The target is a multi-sensor hybrid histidine kinase from Halomonas, possibly a single domain of it: MTLLLESLQEFDIDTGLMYADGDQELYLEVLAMFHEQLVTEFANLPQQLSAPITDETARQVHTLKGSASSVGAKQIEAAANTIDQRIKEEASAIDATLLEKLNSAIIAAVQALNRAL

The starting binder is a 126-residue nanobody: QVQLQESGGGLVQPGGSLRLSCAASGFTLSNNNMYWVRQAPEKGLEWVSTIYIRIGRAYYKDSVKGRFTVSRDNAKNTLYLQMNSLKPEDAAQYYCAKTQIDINENGFLYVSIEYRGQGTQVTVSS

Predicted starting complex, target first:
């Protein structure tokens, strides 16, 4: 169990376990739920962000930021946080470099979870 | 060469049980995360459960949690879905599936079904 978690270099495991009160089985359940969210709900989010930002897209970014924070997905959290701030500042567009960072972080996290889970 | 063959479906009354089987050939089940999906008439494919190989655990759609259990027999290269307390809304064609992660032409992630069988019909009626 612990050895499988150590293979998740894309994740801050200590942070994720802290949110799960040190319960490794709960953390694995939350990671599996996060994996399903990434491949369904959030897979298309970087593409949606290249168009005008709707209220739903803004809510999705905020949700992704929180979910990523709670599991320790540090690269996703960082990109989502920056995008969330840009949306709150009413930016007219999210720059392509930031969207690519988010997309790449999602792909890396999914690949890591596919290997570990 | 790769084949998945589902079996074990049938007609049951509400509250009944069925055990579905998914026999795999051409690849080893114990090396792959596997999915159970279902399709009711005129509806899209619905995710039912995933078994994660590395952690040895299965996860379920909320509506079936506590009623359905995934298991496998590595010696027979066969995946199982035990379905208890069946409801009319569980009636569907059931498939086991091996999925893959793909990147579309625009560089975005999506999950596709690499293989699935022909399915097995589950009918729930009084």
């Amino acid at each position: 169990m612990t050895l499988l978690l150590e293979s998740l270099q894309e994740f801050d495991i200590d942070t994720g376990l802290m949110y799960a009160d040190g319960d490794q089985e709960l953390y694995l359940e939350v990671l599996a739920m996060f994996h399903e969210q990434l491949v369904t709900e959030f897979a298309n989010l970087p593409q949606q962000l290249s168009a005008p930002i709707t209220d739903e897209t803004a809510r999705q970014v905020h949700t992704l930021k929180g979910s990523a924070s709670s599991v320790g997905a540090k690269q996703i959290e960082a990109a989502a946080n920056t995008i969330d701030q840009r949306i709150k500042e009413e930016a007219s567009a999210i720059d392509a470099t930031l969207l690519e960072k988010l997309n790449s972080a999602i792909i890396a996290a999914v690949q890591a979870l596919n290997r570990a889970l | 060469q790769v084949q998945l063959q589902e079996s074990g479906g049938g007609l049951v009354q509400p509250g009944g049980s069925l055990r579905l089987s998914c026999a795999a050939s051409g690849f080893t089940l114990s090396n792959n995360n596997m999915y159970w999906v279902r399709q009711a008439p005129e509806k899209g494919l619905e995710w039912v459960s995933t078994i994660y190989i590395r952690i040895g655990r299965a996860y379920y759609k909320d509506s079936v949690k506590g009623r359905f259990t995934v298991s496998r027999d590595n010696a027979k290269n066969t995946l199982y879905l035990q379905m208890n307390s069946l409801k009319p809304e569980d009636a569907a064609q059931y498939y086991c599936a091996k999925t893959q992660i793909d990147i579309n032409e625009n560089g975005f992630l999506y999950v596709s079904i690499e293989y699935r069988g022909q399915g097995t019909q589950v009918t729930v009626s009084s």

The site is mostly helical and includes L117, the last residue of the target sequence. The binder's CDR2 meets target E25 to E36 and hydrogen-bonds to the L117 backbone, while CDR3 rests on target V39, P46, N103 and I107. All structures and binding outcomes here are predictions, unsupported by measurement.

Numbering is sequential along each chain and follows no antibody scheme. Every change is in the binder, and each mutant is built from and compared with the reference, the best design so far.

## Mutant 1

I becomes L at position 101, and L becomes W at position 109. I101 has no stable target contact, whereas L109 lies against target I107. Due to these changes, the predicted interaction is undermined, and neither is kept. No reliable binding pose emerges. Tryptophan may be too bulky here, but the two effects cannot be separated.

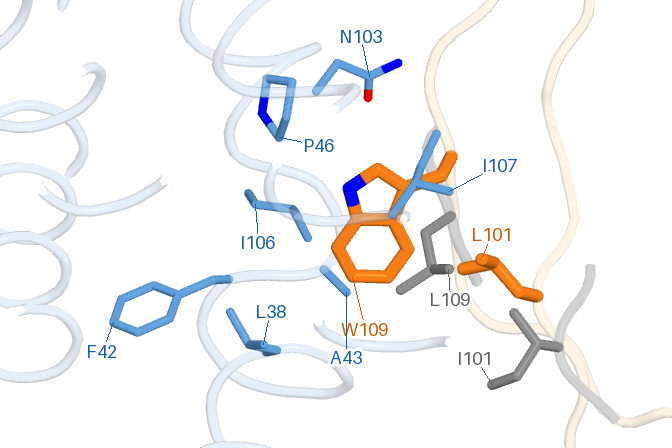
Changes L to W at position 109 and I to L at position 101 (old side chains gray, new orange), with target residues including N103, I106 and I107 in blue. The close-ups each come from a single predicted structure, whose polar contacts are dashed; the text counts only contacts that most of the models share.

## Mutant 2

T becomes S at position 50, and F becomes V at position 108. T50 grazes target E36, and F108 covers target P46 and N103. In the prediction, the pair seems to hurt binding greatly and is dropped. The binder cannot be placed with confidence. Valine may lack the ring's reach, although position 50 could also contribute.

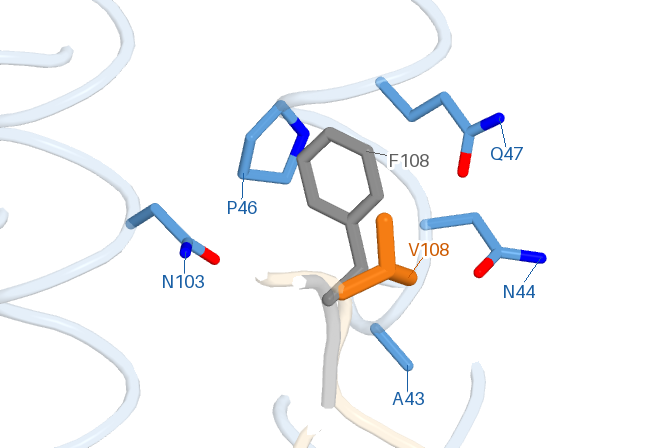
F to V at position 108, beside target P46, Q47 and N103.

## Mutant 3

T becomes I at position 50, and Y becomes L at position 52. T50 only brushes target E36, while Y52 sits against target A32, H35 and L117 and hydrogen-bonds to H35 and E36. The combination sharply weakens predicted binding, so the reference stands. The pose is uncertain. Loss of tyrosine's ring and hydroxyl is a plausible cause, though it is not isolated here.

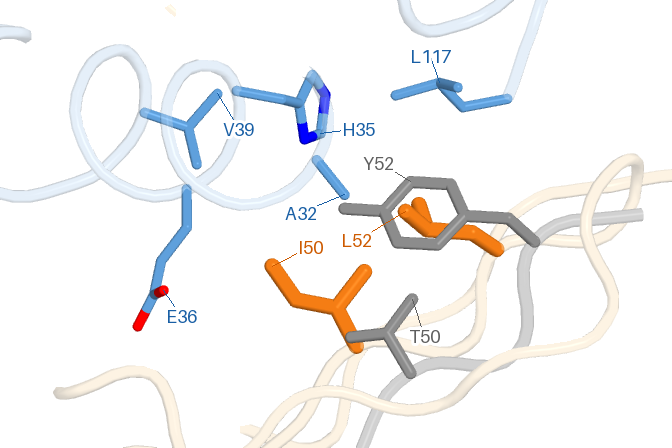
Y to L at position 52 and T to I at position 50, with target A32, H35, E36 and L117.

## Mutant 4

N becomes D at position 104, which has no lasting target contact. The change appears inconsequential for predicted binding and is not retained. Aspartate also finds no partner, which may explain the tolerance, although the backbone hydrogen bond between binder I53 and target L117 disappears.

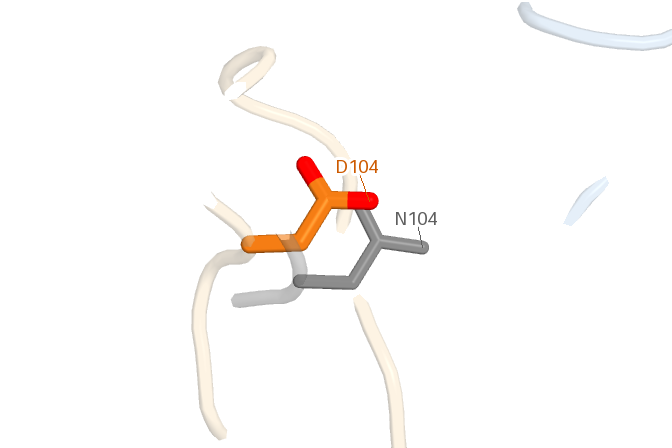
N to D at position 104, with no target residue near enough to draw.

## Mutant 5

F becomes M at position 108, replacing the ring on target P46 and N103. The mutant shows poorer predicted binding and is set aside. It has no dependable pose. A flexible chain may substitute poorly for a flat ring while this position lies against the target.

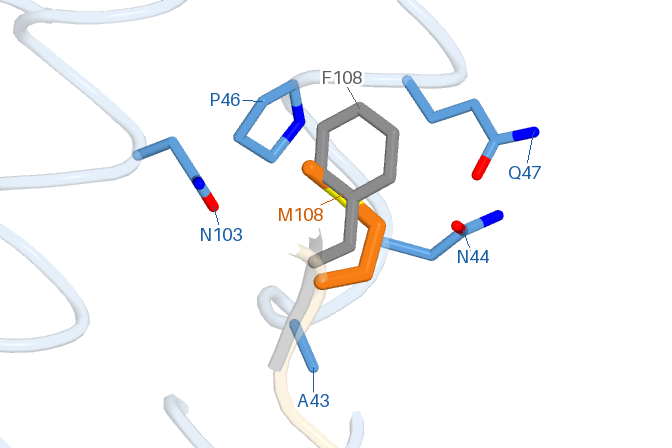
F to M at position 108, near target P46, Q47 and N103.

## Mutant 6

I becomes D at position 103, where isoleucine makes no persistent target contact. Due to this change, the modelled interaction is reinforced, and the mutant becomes the reference. D103 has no stable partner either, but contacts appear elsewhere: binder Y35 hydrogen-bonds to target H35, binder I55 pairs its backbone with target L117, and binder V111 meets target I107. The benefit is probably indirect, perhaps through a shift in CDR3 conformation.

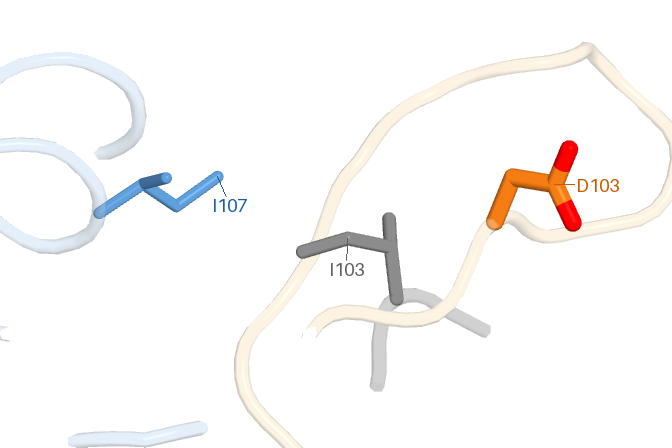
I to D at position 103, with target I107.

## Mutant 7

R becomes W at position 57, where arginine forms a salt bridge with target E25. The change appears highly detrimental to predicted binding and is discarded. Tryptophan lies on target E25, L28 and E29 but cannot complement the glutamates' charge. The hydrogen bonds just gained by binder Y35 and I55 vanish, as does the contact of binder I113 with target V39, suggesting that the bulky ring also displaces the binder.

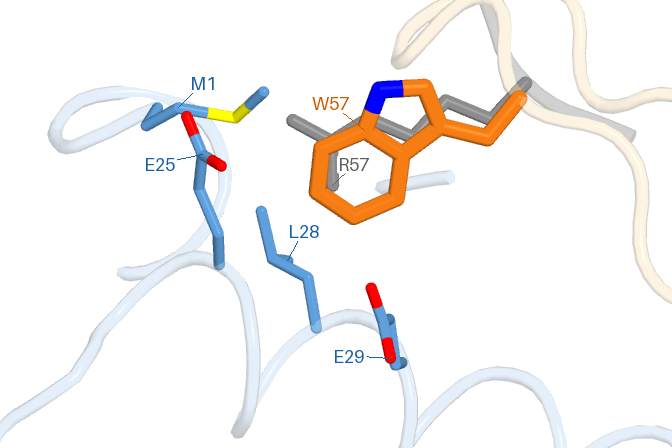
R to W at position 57, with target E25, L28 and E29.

## Mutant 8

Y becomes F at position 35, and Y becomes L at position 110. Y35 touches and hydrogen-bonds to target H35, while Y110 skims target N44, N103 and I107. This mutant shows better predicted binding, and both changes carry forward. F35 rests on target E36 and V39, and L110 lightly touches target A43, N44, Q47 and N103. Removing the hydroxyl may let ring 35 settle against nonpolar V39, but either change could be responsible.

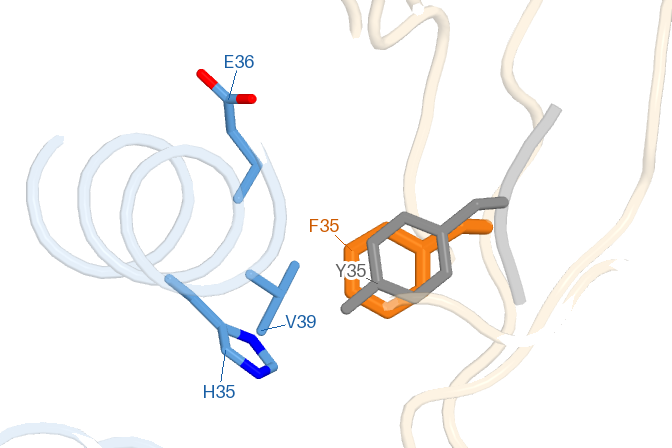
Y to F at position 35, with target H35, E36 and V39.

## Mutant 9

L becomes H at position 110, and I becomes L at position 113. L110 has only glancing contact with target A43, N44, Q47 and N103, and I113 sits on target V39. Due to the pair, the computed interaction is reinforced, giving a new reference. H110 grazes target A43, N44 and I107, and L113 stays on V39. Such similar contacts do not explain the gain.

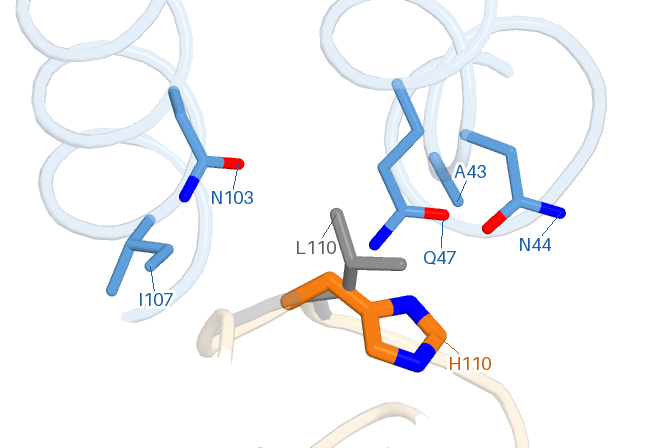
L to H at position 110, with target A43, N44 and I107.

## Mutant 10

Y becomes Q at position 52, whose ring contacts target A32, H35 and L117, with a hydrogen bond to H35. As modelled, the change seems to hurt binding severely, and tyrosine stays. No trustworthy pose results. With mutant 3, this suggests that neither a polar nor an aliphatic side chain replaces tyrosine's combination of flat surface and hydroxyl.

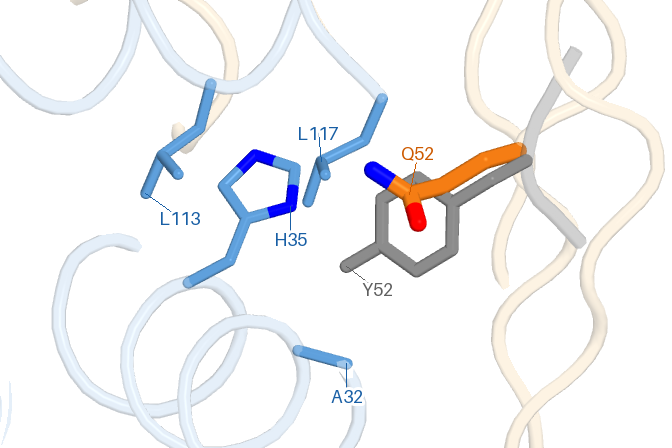
Y to Q at position 52, overlaid on the reference pose, with target A32, H35, L113 and L117.

## Mutant 11

F becomes S at position 108, which in the present reference has no stable target contact. The change has essentially no effect on predicted binding and is not adopted. Serine likewise makes no lasting contact. The contrast with mutant 5 suggests that the ring matters only when the loop holds it against the target.

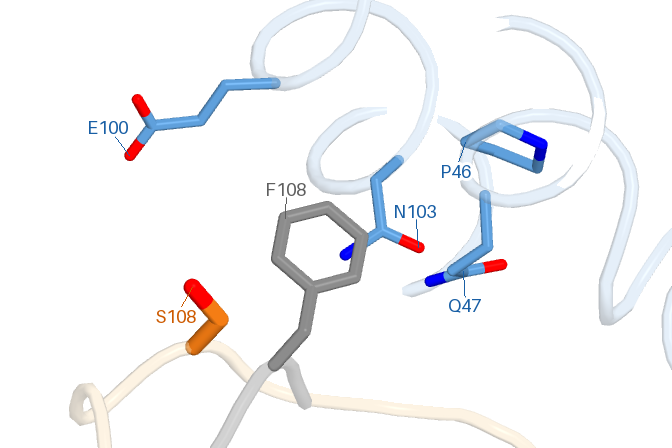
F to S at position 108, with target P46, Q47, E100 and N103.

## Mutant 12

N becomes Q at position 33, and L becomes F at position 109. N33 hydrogen-bonds to the backbone of target N114, and the L109 backbone bonds to target N103. The pair appears detrimental to predicted binding and is not kept. Both bonds survive and Q33 adds packing against N114, but binder F35 loses a contact with target H35. The larger side chains may disturb the fit, though neither can be singled out.

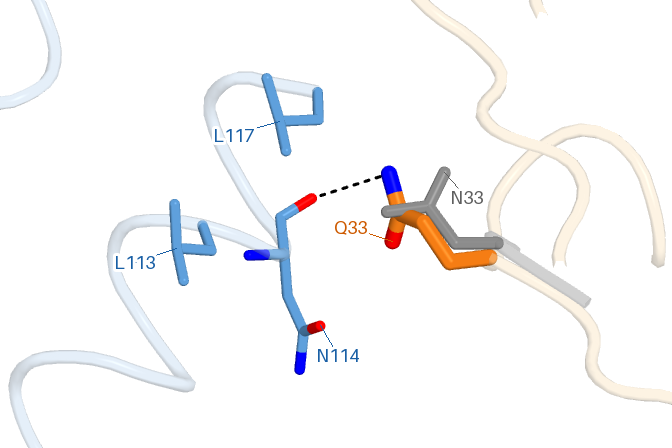
N to Q at position 33, with target L113, N114 and L117.

## Mutant 13

T becomes E at position 99, where threonine hydrogen-bonds to target N114. The mutant shows about the same predicted binding, so the reference stands. E99 bonds to target H35 and N114, binder N33 gains a bond to N114, and binder L113 reaches target T40. The cost of removing water from a carboxylate may offset these additions.

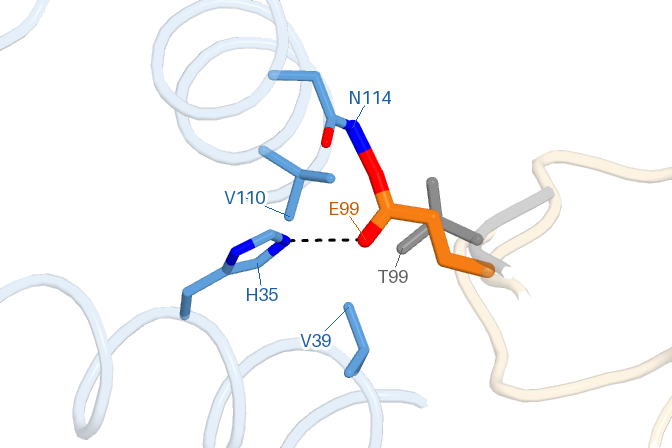
T to E at position 99, with target H35, V39 and N114.

## Mutant 14

T becomes A at position 99, and D becomes Y at position 102. T99 bonds to target N114, while D102 has no regular partner. Due to these changes, the predicted interaction is undermined, and both are dropped. A99 merely brushes target V39, and Y102 remains unengaged. The lost hydrogen bond may outweigh new packing of binder L109 on target I107 and binder L113 on target T40, although position 102 may share responsibility.

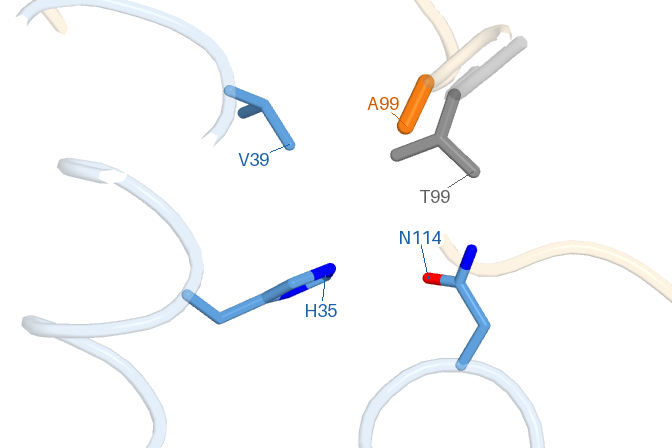
T to A at position 99, with target H35, V39 and N114.

## Mutant 15

R becomes S at position 57, and S becomes T at position 112. R57 pairs with target E25, and S112 grazes target V39. In the prediction, the changes seem to hurt binding, and the reference is retained. Neither new residue holds a target contact. As in mutant 7, the missing salt bridge is a likely cause, though an effect of position 112 is not excluded.

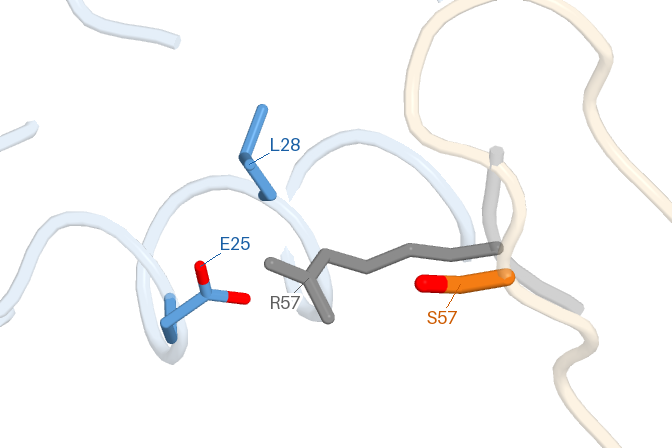
R to S at position 57, with target E25 and L28.

## Final design

The best design is mutant 9, with Y to F at position 35, I to D at position 103, Y to H at position 110 and I to L at position 113: QVQLQESGGGLVQPGGSLRLSCAASGFTLSNNNMFWVRQAPEKGLEWVSTIYIRIGRAYYKDSVKGRFTVSRDNAKNTLYLQMNSLKPEDAAQYYCAKTQIDDNENGFLHVSLEYRGQGTQVTVSS

It is predicted to bind far better than the starting nanobody, with moderate confidence in the modelled interface.

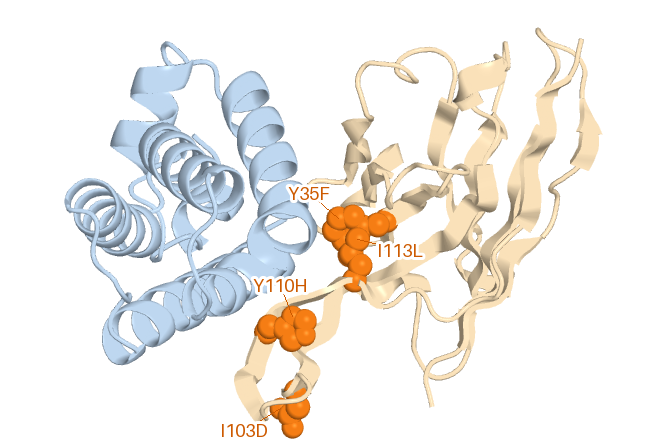
The final complex, with the target pale blue, the binder pale orange and side chains that differ from the start as orange spheres.

## What the target favors

In CDR2, the predictions favor tyrosine at binder position 52, against target A32, H35 and L117, and positively charged arginine at 57, opposite target E25. Binder residues 53 to 55 hold target L117 through backbone hydrogen bonds. Around target V39, the favored side chains are nonpolar: binder F35 and L113, each introduced alongside another change, and V111, which is never varied.

Near target N114, the predictions favor a hydrogen-bonding residue at binder position 99, where threonine and glutamate serve about equally. They also prefer aspartate to isoleucine at 103 despite its lack of stable contact. Position 108 prefers phenylalanine while it touches the target and tolerates serine once it does not.

The predictions argue most strongly against replacing Y52 or removing the charge at 57, especially with a bulky ring. Paired changes suggest, less firmly, avoiding large aromatics at 109 and alanine at 99.